The binding site on the Helicobacter 30S ribosome-binding factor RbfA poses a problem of mixed chemistry. Hydrophobic side chains lie among charged ones on its helices, while nearby loops expose carboxylates and backbone groups. A binder has to cover nonpolar surface without stripping water from polar groups it cannot satisfy.

Target sequence: MRDRTKILQARKEAFLLEIISGAMTNLDDDRLNTLEIIAVKCSKGKHDAKIFVNASDITKQEQTQILNAFNKAKHLLKEYVLSATSWYHSPNFTLVFDDSLQIQNRLDDIFKQIHAKDSKGN

Starting minibinder, 69 residues: MTRAERVEELRRAFKSGMALKLSLKAQARAAEANGAPREERERLAREVGEASEEVSVLRNQLRQALRAQ

Here is the predicted structure of the unmutated complex.
Amino acid sequence: MRDRTKILQARKEAFLLEIISGAMTNLDDDRLNTLEIIAVKCSKGKHDAKIFVNASDITKQEQTQILNAFNKAKHLLKEYVLSATSWYHSPNFTLVFDDSLQIQNRLDDIFKQIHAKDSKGN
Amino acid sequence: MTRAERVEELRRAFKSGMALKLSLKAQARAAEANGAPREERERLAREVGEASEEVSVLRNQLRQALRAQ
Repeated sequence: MRDRTKILQARKEAFLLEIISGAMTNLDDDRLNTLEIIAVKCSKGKHDAKIFVNASDITKQEQTQILNAFNKAKHLLKEYVLSATSWYHSPNFTLVFDDSLQIQNRLDDIFKQIHAKDSKGN
Repeated sequence: MTRAERVEELRRAFKSGMALKLSLKAQARAAEANGAPREERERLAREVGEASEEVSVLRNQLRQALRAQ
């Protein structure tokens, strides 16, 4: 029972990721339609969902502008989700800015440097 | 070509690239669910990666062009 609940939650979150990515790309606001959606995570009660966005090239000032634009467009996003899913209720969506991709790229660079140093002959 | 025309050209290319990326991801998910051969699943994974890289380039170019306005 508990394992099935986790599987259903993961499937819902993956489906929402696809739905949200399509919806955001089709908005007429370039601040929103150029966002890279990394993941969607739903709360246990399914009343709230966090949309994780790649923020590696987004300044804090731009993040504020994006949040303001998102809050104005949120209703359209919820309507799209209901239309696409036939669910009775849509979660309340919140944007979360994530710069983990920038950190991952830095780690990749470090590993390349380590490999280059390992080429000395023993 | 004007800056506005260049921005619009980039916008169209970005939207087209996103549509391709999302379609390929759906195909990859279906291949996993249907138990497709490993070679097909690996090919789809490569195509998703290539489309994702193209989208990333187009996204950065579009954002740069929009900031120049």

All structures and binding changes here are computed, and none has been checked by experiment.

## Design 1: R59N

R59N, in the binder's second helix, gives a predicted loss. The arginine rests against target T34, whereas the asparagine variant cannot be placed reliably, so the cause is uncertain. The starting design stays.

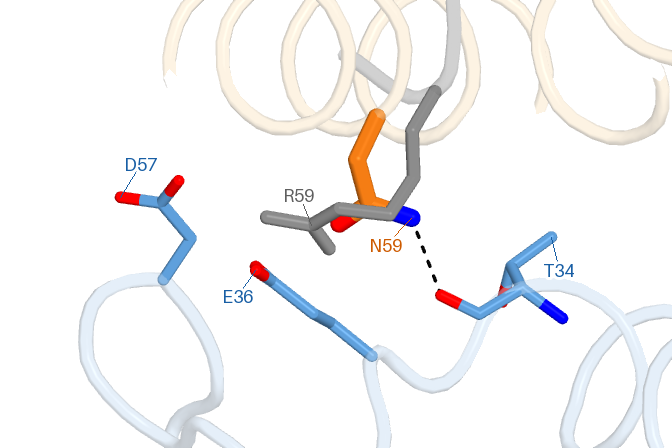
R59N near target T34, E36 and D57, with the old side chain gray, the new one orange and target residues blue. Throughout, dashed lines are the polar contacts of just the one model drawn; the text goes by what most predictions agree on, which may be fewer bonds.

## Design 2: R29I

With R29I, in the first helix, predicted affinity increases greatly. A salt bridge to target E18 gives way to packing against target R11, and the pose shifts. Binder R11 gains a hydrogen bond to target N33, binder K15 meets target T25, and binder L22 moves from target S21 to L17. A compact hydrocarbon probably suits the aliphatic stem of the target arginine and lets the helix settle differently. This becomes the best design so far.

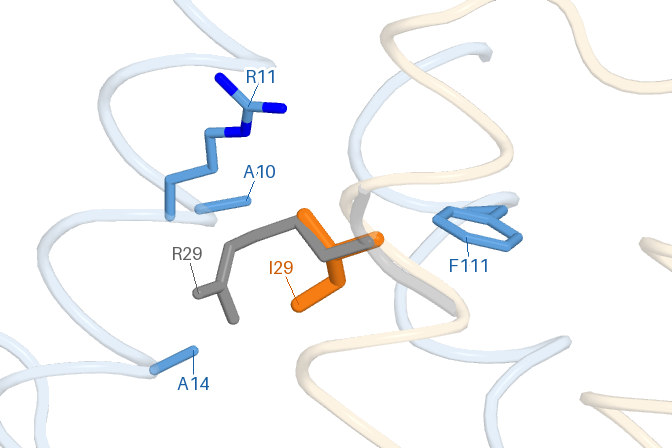
R29I with target A10, R11, A14 and F111, the old binder superposed on the new pose.

## Design 3: L62F

L62F, in the second helix, is predicted to be very harmful. Both side chains touch target T34, but with phenylalanine the pose shifts and the new contacts of binder R11, K15 and L22 disappear. The ring may be too bulky here, and leucine stays.

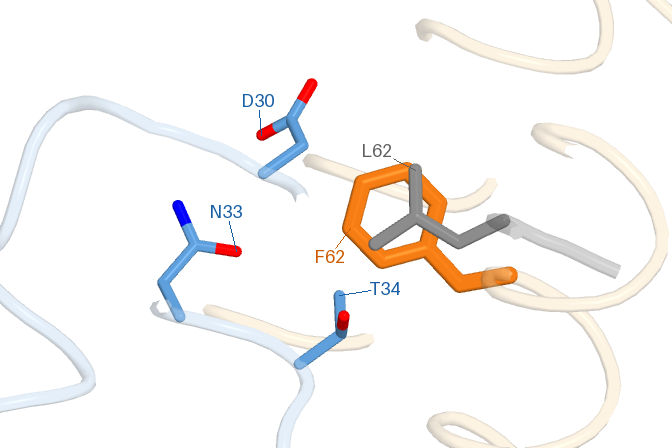
L62F beside target D30, N33 and T34.

## Design 4: I29Y

I29Y brings a large predicted loss. Isoleucine lies against target R11, while tyrosine yields no dependable model of the complex. A long ring with a polar tip plausibly fits this spot poorly, so isoleucine is kept.

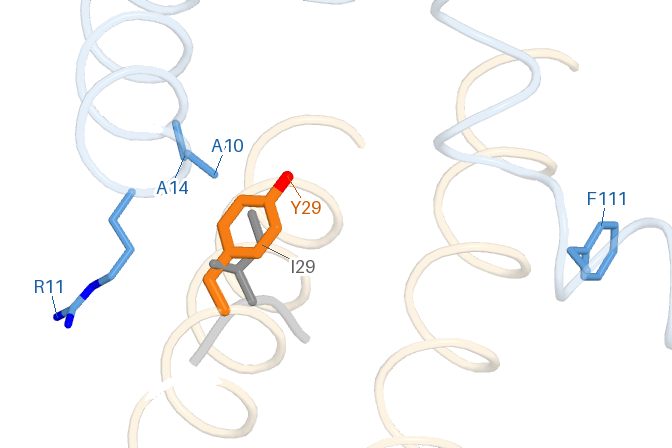
I29Y with target A10, R11, A14 and F111.

## Design 5: A45E/R67E

A45E/R67E, both in the second helix, leaves predicted affinity about level. Binder position 45 has no persistent partner either way. Binder R67 gives up salt bridges to target D57 and E62 and a hydrogen bond to the D57 backbone, and glutamate replaces none of them. Binder R59 picks up a salt bridge to target D57, which may compensate. Neither edit is carried forward.

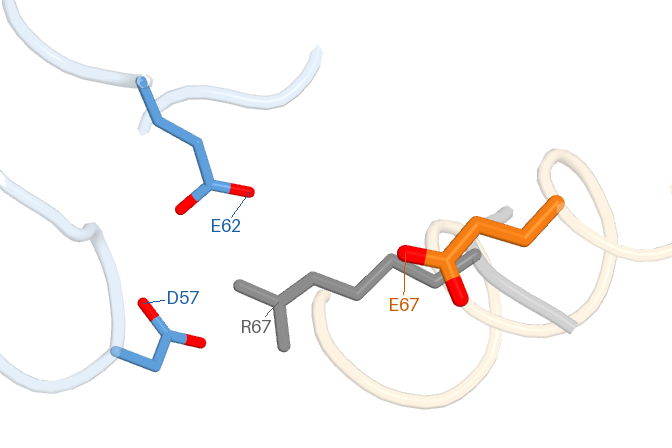
R67E near target D57 and E62.

## Design 6: N60V

N60V, in the second helix, is predicted to be helpful. The asparagine only grazes target S56 and D57, and valine makes no lasting contact in this model. Binder R59 and R63 now form salt bridges with target D57, while binder R67 loses its own. The benefit therefore looks indirect, perhaps from how the helix sits against this acidic loop. This is now the best design so far.

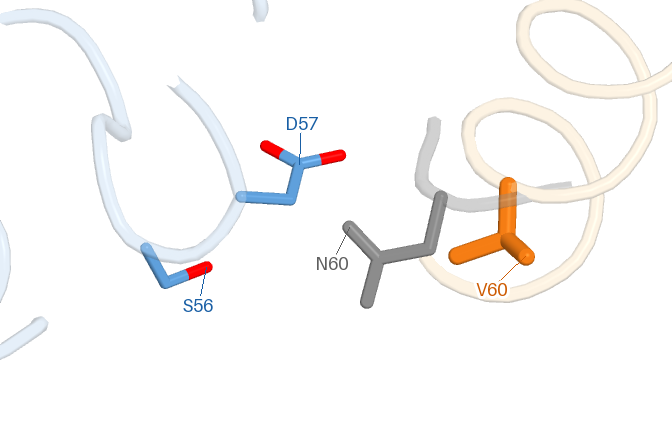
N60V near target S56 and D57.

## Design 7: L62F

On the R29I/N60V background, L62F causes a large predicted loss. Contact with target T34 persists and binder I29 gains target A14, but binder K25 and V48 both leave target L107. Extra bulk again seems to disturb distant parts of the interface, and the edit is dropped.

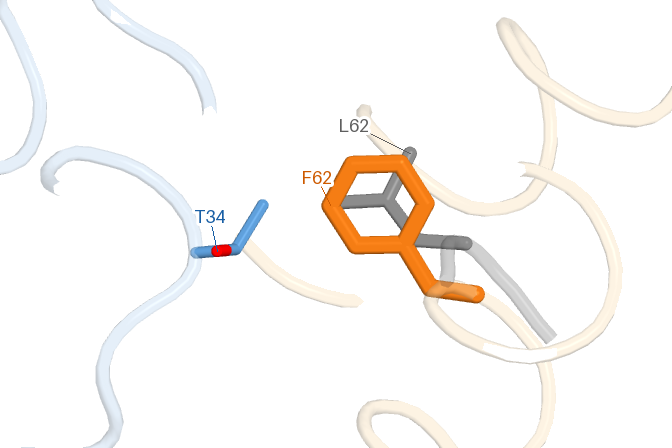
L62F beside target T34.

## Design 8: A26K/E32W

Predicted affinity decreases with A26K/E32W, in the first helix. Lysine adds a salt bridge to target E18, which alanine hardly reaches. Binder E32, however, contacts target F111 and hydrogen-bonds with target R2 and H115, whereas tryptophan merely brushes target K6 and A10. Packing against target L107 also goes. These losses may outweigh the new bridge, though the edits are not separated. Neither is kept.

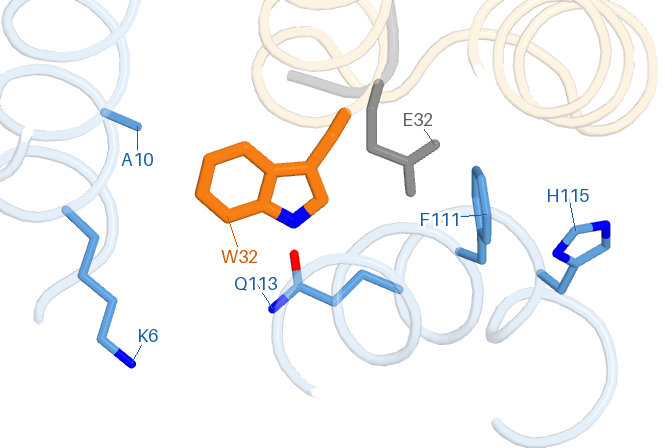
E32W with target K6, A10, F111 and H115.

## Design 9: A33L/G35N

A33L/G35N, at the end of the first helix and in the following loop, is predicted to be very harmful. Leucine keeps alanine's contact with target I7 and adds target R2, R11 and I114. Asparagine hydrogen-bonds to target R2, which glycine only skims. Yet binder K25 loses target L107 and binder I29 loses target A10, so local gains may come at the expense of the overall fit. Either edit could be responsible, and both are set aside.

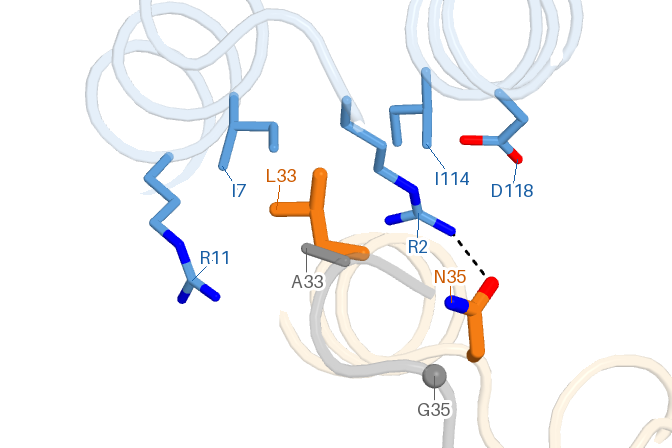
A33L/G35N with target R2, I7, R11 and I114.

## Design 10: A33M

A33M alone gives a large predicted loss. Methionine retains target I7 and adds target R11, so the contacts do not explain the result. Taken with the leucine variant, it suggests that this position needs a small side chain. Alanine stays.

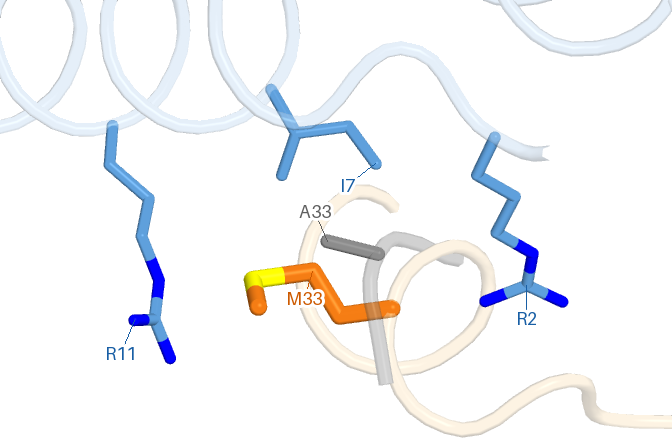
A33M near target R2, I7 and R11.

## Design 11: K25Y/R59S

K25Y/R59S, one edit in each helix, produces a predicted gain. The lysine touches target L17 and L107 and hydrogen-bonds to the target I38 backbone. Tyrosine instead covers target A14, L17, I110 and F111, a nonpolar patch that should suit a ring. Serine trades the arginine's contacts with target E36, N54 and D57 for a hydrogen bond to the target T34 backbone.

Elsewhere, binder K21 and R41 gain hydrogen bonds to the target I37 backbone and H115, respectively, while binder R63 loses its salt bridge to target E62. Neither edit can take the credit alone, and both enter the best design so far.

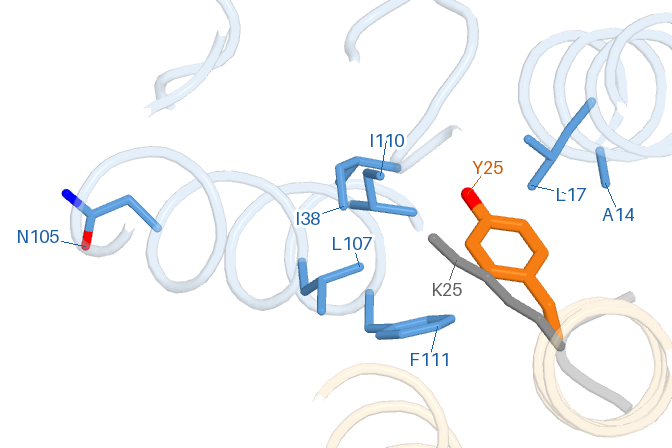
K25Y among target A14, L17, I38, L107, I110 and F111.

## Design 12: Q61R

Q61R, in the second helix, is predicted to be harmless but no help. Neither side chain engages the target consistently. Contacts gained elsewhere with target I103 and L107 may balance others lost with target F111, I114 and H115. Glutamine is retained.

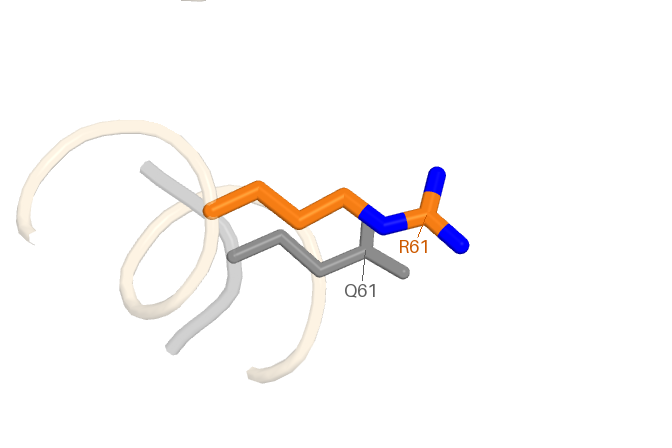
Q61R, with no target residue near enough to draw.

## Design 13: I29R

With the reversion I29R, predicted affinity decreases sharply. Isoleucine nestles among target A10, R11 and F111, of which arginine keeps only A10, while adding a salt bridge to target E13. Binder Y25 and A28 also lose target A14 and F111, respectively. Close nonpolar fit appears to matter more here than an ion pair, and isoleucine remains.

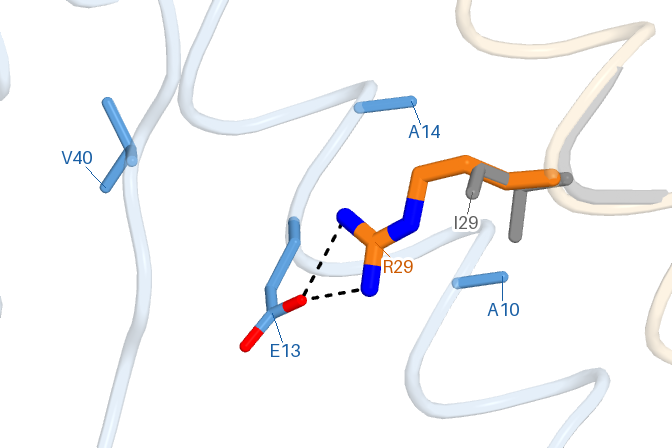
I29R with target A10, E13, A14 and V40, the old binder superposed on the new pose.

## Design 14: K21Y/R63V

A large predicted loss follows K21Y/R63V, which alters both helices. Beforehand, binder K21 pairs with target E36 and the I37 backbone, and binder R63 with target D57 and the T34 backbone. The variant has no trustworthy pose. Removing two positive charges that face carboxylates is a likely cause, but their shares are unknown. Both edits are discarded.

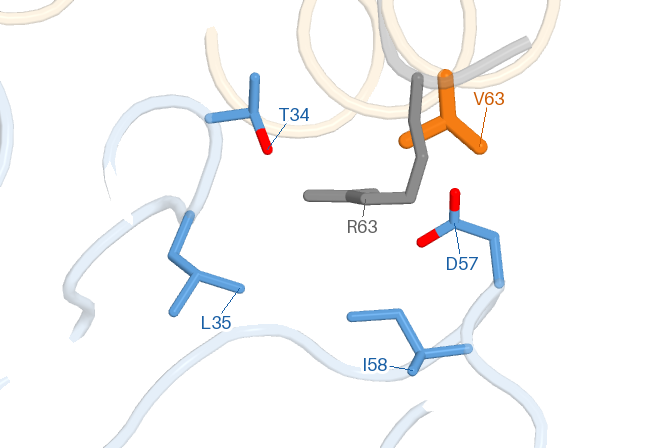
R63V with target T34, L35, D57 and I58, the variant superposed on the earlier pose.

## Design 15: F14P/Y25F

F14P/Y25F, in the first helix, is predicted to do substantial harm. Proline loses the ring's contact with target T34, and nearby binder R11 loses target N33. Binder F25 keeps target A14 and L17 but exchanges I110 and F111 for I103 and L107. Proline, lacking the amide hydrogen a helix needs, is the natural suspect, although the missing tyrosine hydroxyl may also matter. Neither edit is adopted.

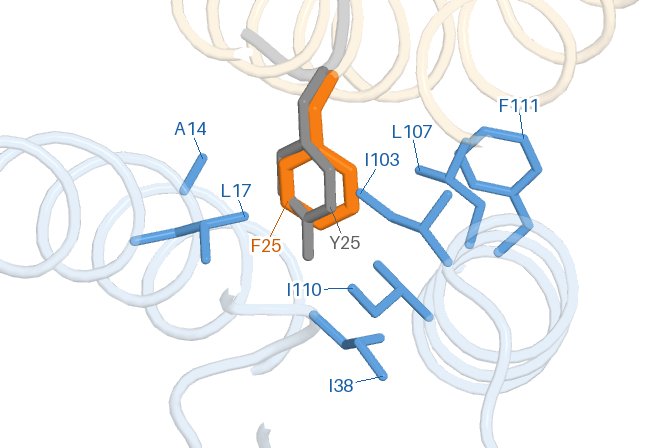
Y25F among target A14, L17, I103, L107, I110 and F111.

## Design 16: L62S

L62S makes essentially no difference to predicted affinity. Serine still touches target T34, and contacts elsewhere are both gained and lost. Compared with the phenylalanine variants, this suggests that the position tolerates shrinking better than enlargement. Leucine is kept.

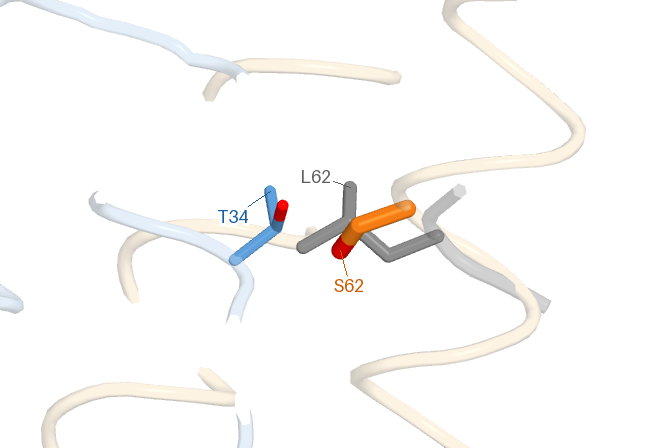
L62S beside target T34.

## What this target wants

The best design overall is design 11, carrying K25Y/R29I/R59S/N60V, with a confidently modelled interface and a large predicted gain over the start.

Final sequence: MTRAERVEELRRAFKSGMALKLSLYAQAIAAEANGAPREERERLAREVGEASEEVSVLSVQLRQALRAQ

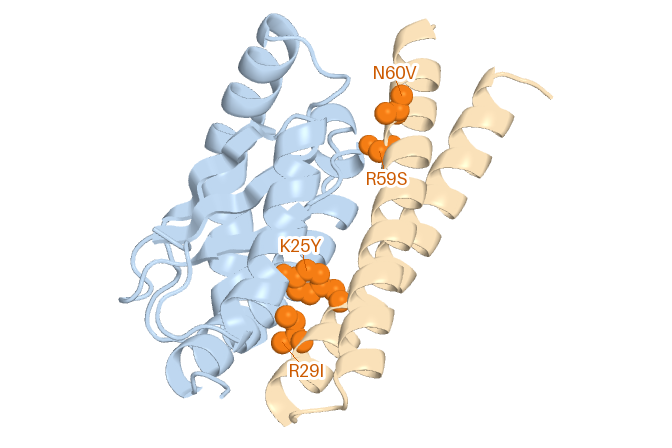
The final complex, with the target pale blue, the binder pale orange and side chains that differ from the start as orange spheres.

The predictions favor a nonpolar center on the binder's first helix, covering target A10, A14, L17, I110 and F111. The clearest preference is for isoleucine over arginine or tyrosine at binder position 29. Tyrosine at 25 is favored together with serine at 59, and valine is favored over asparagine at 60.

Around this center, the best model matches the target's acids with positive side chains: binder R11 with target D30, K21 with target E36, R63 with target D57 and R67 with target E62, though the last pair appears dispensable. The predictions argue against replacing binder K21 and R63 together, against bulk at position 33 and against phenylalanine at 62. With less certainty, since the edits come in pairs, they also disfavor tryptophan at 32 and proline at 14.